# Shaping a Minibinder Against an Lrp/AsnC Family Regulator

The target is an Lrp/AsnC family transcriptional regulator from *Vannielia litorea*.

Target sequence: MSDSPKKAYPFDQVDRQILRALQRDASLSQRGLADAVGLSQSACWRRLTAMREAGVIAGQTIRLDPAAVGLGLTVFMMIRTRHHSAAWLALFRRTIGNIPNVIDFYRIAGDYDYMFKVVAEDMNDFDRVYRQIIDKVELDAVTSYITMEAIADHRDLPI

Starting binder: HDFGLRFRLSLVSIKNNNGNRIFMLKFERPRDPKKKRTAEEERKRQQLLKELDKLLKKYKKPLEAGEDVEEVYKKMEKELEKIERKIFGR

Co-folded model of the target and the binder:
């Protein structure tokens, strides 16, 4: 991905108000959103369309409460590997990408190379996920941090 | 055989920015994933997982209710040490 767009979208204050309102409640009707930001429906819709076409709005989904759907355990896995080849990395990314319990996957700097956010039903379910990872990929170190409380997650972006 | 050396789970106590201790459960570095555990090792591992589930359920509620985090984690640490001694003899 060597040729990503270089120009930031030229947000004005009205655009920001629209995005803030949608981040708080994406179920707003077209009229409800326009009223919330003080625009006509057509003006609001044109701004939304432009932002969607520019890729500013990445998509629309629903948010689930993990505990309510039986995924009451969240674990952050910190990973170190001695392998750095492109082939190893491609296999690693593909393997992790095929494990639905890994809902966030980052390369990081420091003593560890990667971090996963894993959701699971309980410790036995987490152990199953852990085995899926370590059985397919050679790792130097794995440190898993069990969360006791999700004080805040998935907060709005501060625009 | 040395069942405990293949799988270790510990509560790690570290200080946060406010000087309060925080605790995390930490798995040991993976050993060769192709080596099979004995039936006894697997039994002890399953016992540990069950005890950890009980421990987590016991203390998540007090934390969510706003009990003193340091006191809750001190109790958790003591109980985890007892669980490890009971299962692995250390």
């Amino acid at each position: 991905m060597s040729d990503s767009p270089k120009k930031a979208y030229p947000f004005d204050q009205v655009d920001r108000q629209i995005l803030r309102a949608l981040q708080r409640d994406a179920s707003l009707s077209q009229r409800g959103l326009a009223d919330a930001v003080g625009l006509s429906q057509s003006a609001c819709w044109r701004r939304l369309t432009a932002m969607r076409e520019a890729g500013v709005i990445a998509g629309q989904t629903i948010r689930l409460d993990p505990a309510a759907v039986g995924l009451g355990l969240t674990v952050f896995m910190m990973i170190r590997t001695r392998h750095h080849s492109a082939a190893w990395l491609a296999l690693f990314r593909r393997t992790i990408g095929n494990i639905p319990n890994v809902i966030d996957f980052y390369r990081i700097a420091g003593d560890y190379d990667y971090m996963f956010k894993v959701v699971a039903e309980d410790m036995n379910d987490f152990d199953r996920v852990y085995r899926q990872i370590i059985d397919k990929v050679e790792l130097d170190a794995v440190t898993s941090y069990i969360t006791m409380e999700a004080i805040a997650d998935h907060r709005d972006l501060p625009i | 055989h040395d069942f405990g050396l293949r799988f270790r789970l510990s509560l790690v106590s570290i200080k946060n920015n406010n000087g309060n201790r925080i605790f995390m459960l930490k798995f040991e570095r993976p050993r060769d994933p192709k080596k099979k555990r004995t039936a006894e090792e697997e039994r002890k591992r399953q016992q540990l997982l069950k005890e950890l589930d009980k421990l987590l359920k016991k203390y998540k509620k007090p934390l969510e209710a706003g009990e003193d985090v340091e006191e809750v984690y001190k109790k958790m640490e003591k109980e985890l040490e007892k669980i490890e001694r009971k299962i692995f003899g250390r």

All structures and binding effects described here are predicted by computation, and none has been measured.

## 1. Positions 26, 29, 37 and 45

Mutating the binder with Lys26Arg, Arg29Tyr, Arg37Tyr and Arg45Gln is predicted to be roughly neutral, so the starting design remains the baseline. In a binder loop, Tyr29 packs against target Met123, Phe126, Asp127 and Tyr130, which the arginine did not. However, the pose shifts, and the binder loses both its salt bridge to target Asp127 and its packing on Tyr145. Gains and losses may cancel.

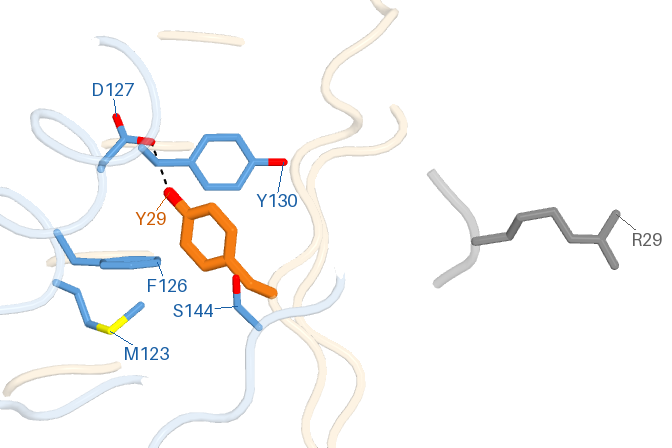
Arg29Tyr near target Met123, Phe126, Asp127 and Tyr130, with the old binder superposed on the new pose (old side chain gray, new orange, target blue). Here and below, any dashes link polar atoms that lie close in one sampled model; the discussion ignores those that don't recur across predictions.

## 2. Positions 45, 52, 53 and 60

With Arg45Glu, Leu52Gln, Asp53Tyr and Lys60Gln, all in the binder's first helix, predicted affinity is lower and the baseline stands. No reliable complex emerges, so only the old contacts offer clues. Binder Arg45 pairs with target Asp127, which glutamate could repel, and binder Leu52 covers target Met123, a poor partner for polar glutamine. Neither explanation is tested separately.

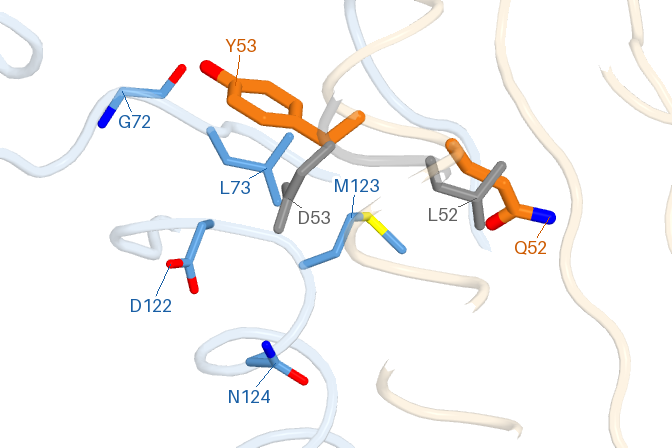
Asp53Tyr and Leu52Gln superposed on the earlier pose, near target Asp122, Met123 and Asn124.

## 3. Position 29

Arg29His alone scores far above the baseline and is carried forward. The binder's arginine only grazes target Val142. Histidine packs against target Phe126, Tyr130, Val142, Thr143 and Ser144, forms a backbone hydrogen bond with Val142, and hydrogen-bonds to Ser144. Its compact, polar ring appears to suit a site where aromatic residues meet a strand's polar groups.

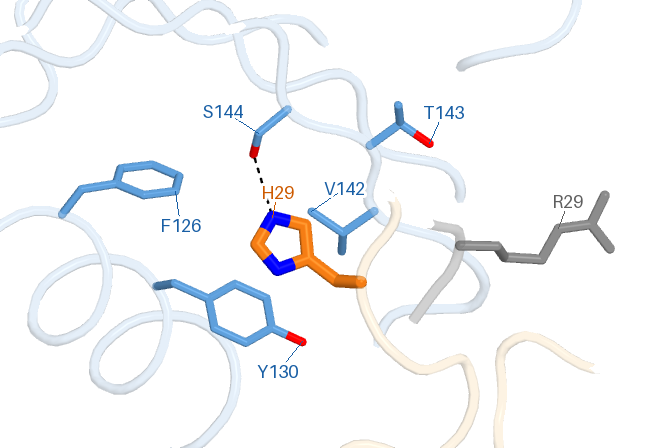
Arg29His among target Phe126, Tyr130, Val142 and Ser144, with the old binder superposed on the new pose.

## 4. Position 60

Lys60Asp is predicted to weaken binding and is dropped. The binder's lysine lies against target Met148 and hydrogen-bonds to the backbone of Gly72. Aspartate scarcely reaches Met148, and nearby binder Leu63 also loses contact with it. A short, charged side chain probably covers this nonpolar surface poorly.

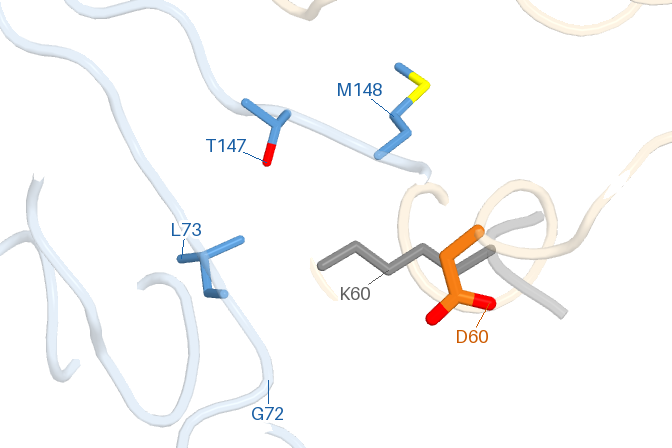
Lys60Asp beside target Gly72 and Met148.

## 5. Position 27

The calculation favors Phe27Met, which joins the baseline. In the binder's second strand, both residues pack on target Met123 and make a backbone hydrogen bond with Ser144. Binder Leu63 gains contact with target Glu149. Flexible methionine may fit more comfortably, but these similar contacts leave the gain largely unexplained.

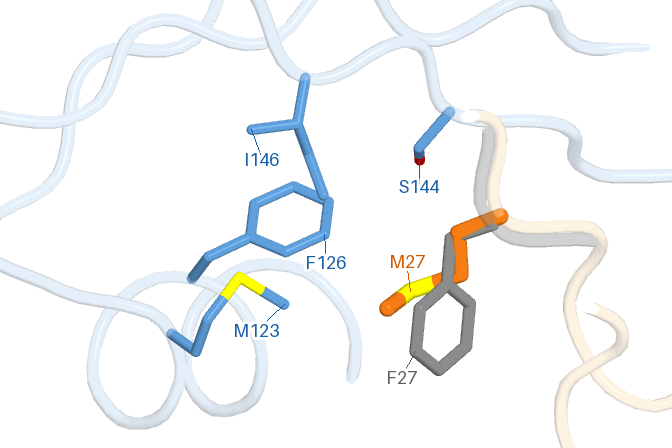
Phe27Met near target Met123 and Ser144.

## 6. Positions 24, 26, 33 and 37

The variant combining Met24Trp, Lys26Gln, Pro33Tyr and Arg37Tyr scores far below the baseline and is set aside. Binder Met24 lies along target Tyr145, Ile146 and Thr147, whereas tryptophan touches only Tyr145. Binder Gln26 keeps the lysine's partners and Tyr33 adds a hydrogen bond to the target backbone, but packing on target Met123 and Met148 thins. A bulky ring may disturb the paired strands, though any of the mutations could contribute.

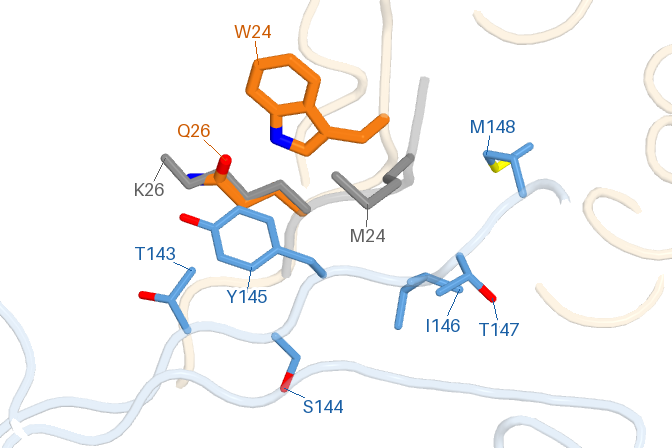
Lys26Gln and Met24Trp along target Thr143, Tyr145, Ile146 and Thr147.

## 7. Positions 17, 34, 46 and 53

Together, Asn17Pro, Lys34Asp, Gln46Asn and Asp53Asn leave predicted affinity about the same, and none is kept here. Binder Asn53 removes a negative charge beside target Asp122 and adds a hydrogen bond to Asn124. Binder Asp34, however, gives up the lysine's hydrogen bond to the backbone of target Ile134 and sits near acidic Glu138. One unfavorable charge pairing seems to replace another.

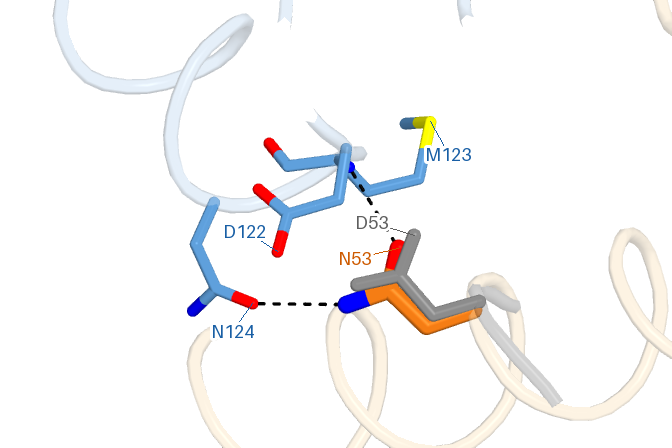
Asp53Asn beside target Asp122, Met123 and Asn124.

## 8. Positions 27, 34, 42 and 45

Met27Asn, Lys34Trp, Glu42Met and Arg45Gln are strongly disfavored by the calculation as a set, and the baseline is unchanged. The complex cannot be modelled with confidence. The mutations remove the binder's salt bridges to target Arg131 and Asp127 and put a polar group where binder Met27 meets target Met123. Their individual costs are unknown.

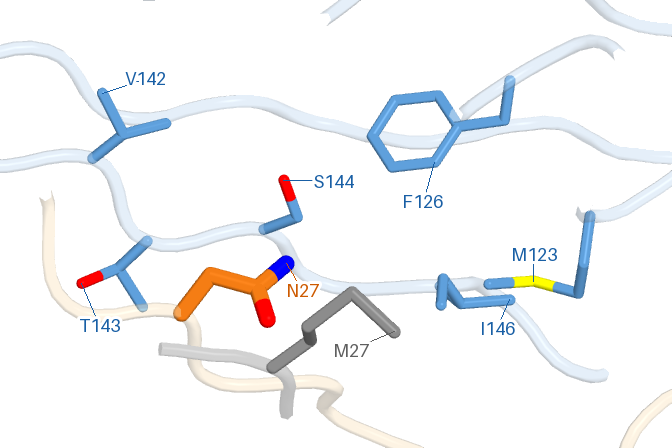
Met27Asn superposed on the earlier pose, near target Met123 and Ser144.

## 9. Positions 20, 37, 45 and 53

Asn20Arg, Arg37Pro, Arg45Val and Asp53Asn are predicted to strengthen binding, and all four enter the baseline. Binder Pro37 and Val45 remove two positive charges near target Arg131, at the price of the salt bridge to Asp127. Binder Asn53 again removes the charge beside target Asp122 and bonds to Asn124, while binder Arg20 makes no lasting contact. Reduced repulsion is a plausible cause, but no single mutation can be credited.

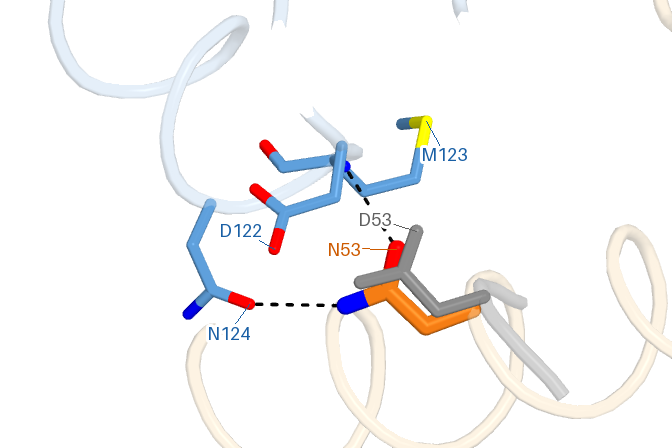
Asp53Asn with target Asp122, Met123 and Asn124.

## 10. Position 28

Glu28Asp is predicted to be neutral and is not adopted. The binder's glutamate only brushes target Val142 and Thr143, while the shorter aspartate hydrogen-bonds to Thr143. Such a bond may do little more than replace one with water.

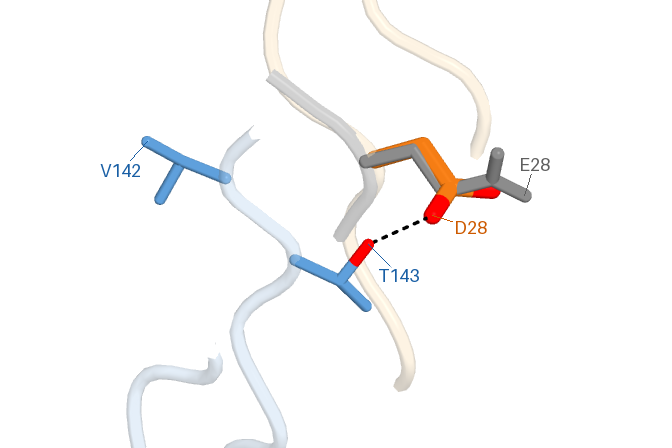
Glu28Asp next to target Val142 and Thr143.

## 11. Positions 22, 23, 35 and 56

Predicted affinity is far lower with Ile22Leu, Phe23Leu, Lys35Tyr and Leu56Phe, so the baseline holds. Binder Phe56 keeps the leucine's contacts with target Met123, Ile146 and Met148 and adds Leu73, while binder Leu22 gains target Ile151. Yet binder Val12, Met24 and His29 lose packing on target Tyr145, Thr147 and Thr143, respectively. The larger ring might push the strands out of place, though its effect is not isolated.

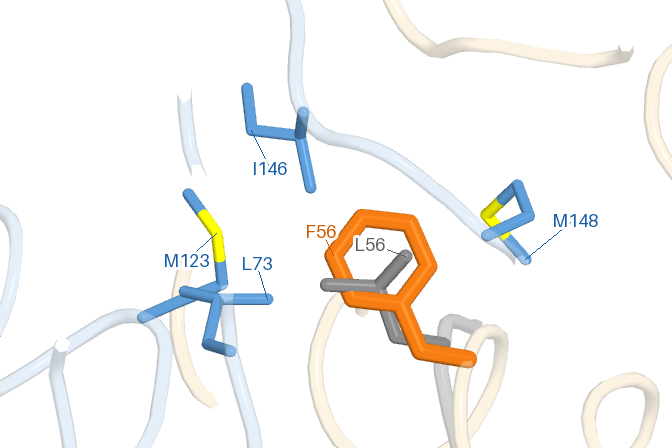
Leu56Phe among target Leu73, Met123, Ile146 and Met148.

## 12. Position 32

Asp32Glu is predicted to be strongly deleterious and is discarded. Neither side chain in this binder loop holds a steady contact with the target, so direct interactions do not explain the result. Binder Met24, Leu25 and His29 each lose some packing on the target strand, suggesting that aspartate helps maintain the binder's local shape.

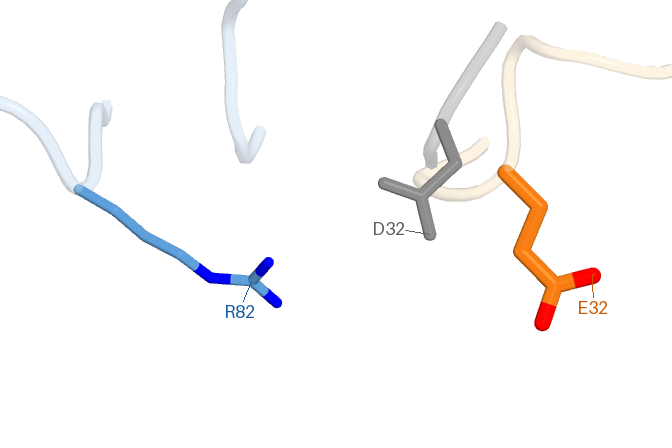
Asp32Glu, shown with target Arg82.

## 13. Position 60

Lys60Met scores level with the baseline, which keeps its lysine. Methionine still packs on target Met148 but cannot make the lysine's hydrogen bond, which in this baseline goes to the backbone of target Thr147. Taken with Lys60Asp, this suggests that a long aliphatic chain matters more here than a charged tip.

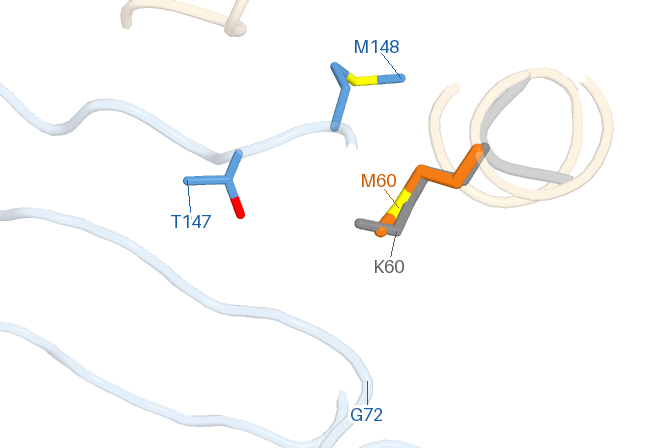
Lys60Met near target Thr147 and Met148.

## 14. Position 28

The calculation shows no real preference for Glu28Gln, and glutamate stays. Both binder side chains make only glancing contact with target Val142 and Thr143, so the charge at this position appears unimportant.

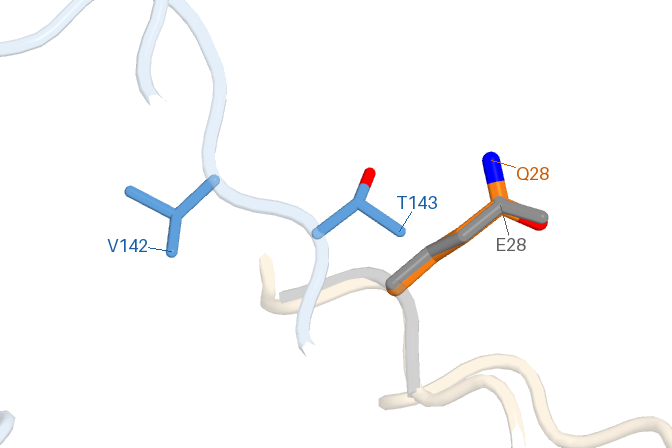
Glu28Gln beside target Val142 and Thr143.

## 15. Position 76

Met76Val has little effect on predicted affinity and is not retained. From the binder's second helix, methionine reaches target Met148, whereas the shorter valine does not. That contact seems dispensable, perhaps because other binder residues still cover Met148.

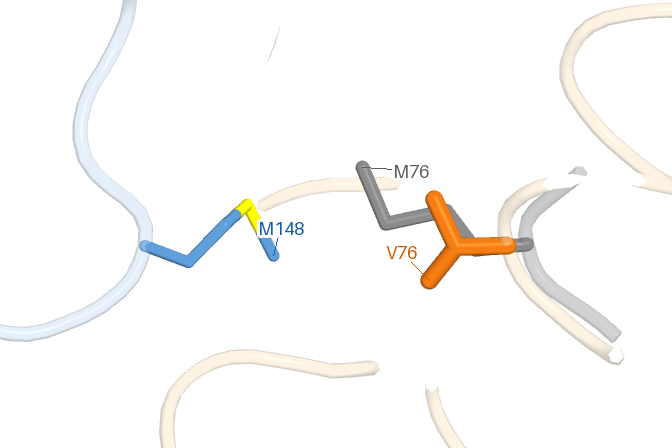
Met76Val, shown with target Met148.

## 16. Position 29

His29Phe scores far below the baseline, so histidine remains. The binder's phenylalanine preserves packing on target Tyr130 and Val142 and the backbone bond to Val142, but loses the Thr143 contact and the hydrogen bond to Ser144. The salt bridge from binder Glu42 to target Arg131 also disappears. Ring packing alone seems insufficient without histidine's smaller size and polar nitrogens.

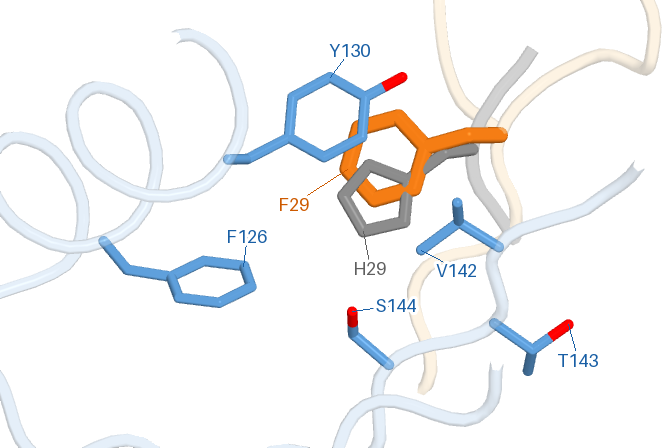
His29Phe among target Tyr130, Val142, Thr143 and Ser144.

## 17. Position 76

Met76Ile is predicted to weaken binding greatly and is not kept. Isoleucine hardly meets target Met148, and binder Phe23 and Lys60 lose their hold on it too. Since valine is tolerated, neither branching nor loss of the methionine's own contact explains the result. Isoleucine may instead displace its neighbors within the binder.

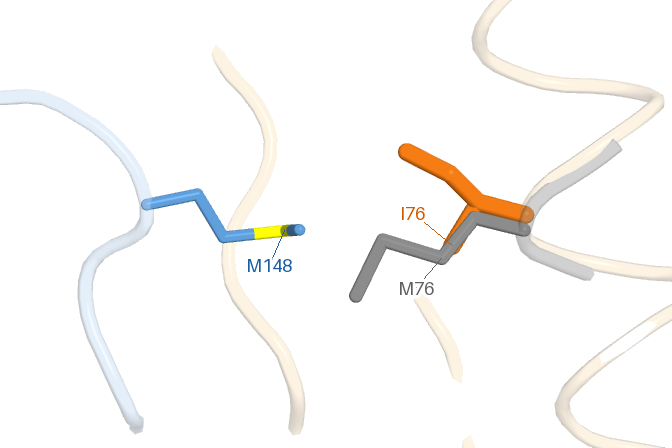
Met76Ile, shown with target Met148.

## What the target wants from a binder

The best design is variant 9, carrying Asn20Arg, Phe27Met, Arg29His, Arg37Pro, Arg45Val and Asp53Asn. It scores far above the starting design, and its interface is modelled with confidence.

Final binder: HDFGLRFRLSLVSIKNNNGRRIFMLKMEHPRDPKKKPTAEEERKVQQLLKELNKLLKKYKKPLEAGEDVEEVYKKMEKELEKIERKIFGR

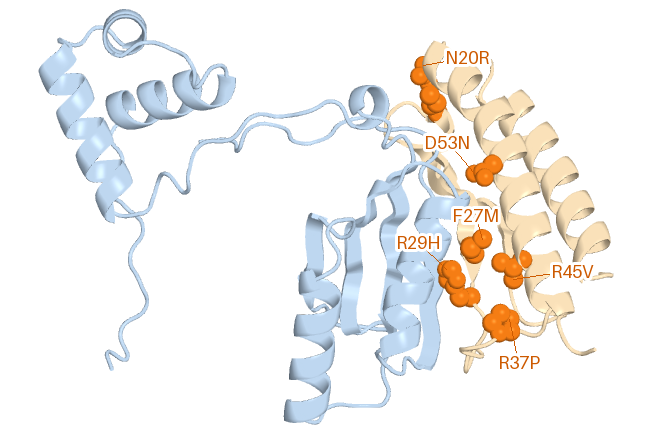
The final complex, with the target pale blue, the binder pale orange and mutated side chains as orange spheres.

The predictions favor a binder strand that pairs with the target backbone at Val142, Ser144 and Ile146. Histidine at binder position 29 gives the clearest gain, combining ring packing with a hydrogen bond to target Ser144. Methionine is preferred to phenylalanine at binder position 27, and binder Met24 spans target Tyr145 to Thr147.

Target Met123 and Met148 appear to want nonpolar cover, supplied by binder Phe23, Leu49, Leu52, Leu56, Leu63 and a long side chain, lysine or methionine, at position 60. Around this core, the favored design pairs binder Glu42 with target Arg131, places neutral Asn53 beside target Asp122, and has no positive charge at binder positions 37 and 45, although these choices are not tested singly.

In the binder, the calculations argue against phenylalanine at 29, glutamate at 32, aspartate at 60 and isoleucine at 76. Bulky rings at 24 and 56 and polar residues at 27 and 52 are also suspect, but appear only in combinations. Added contacts count for little in these predictions when packing along the target strand is lost.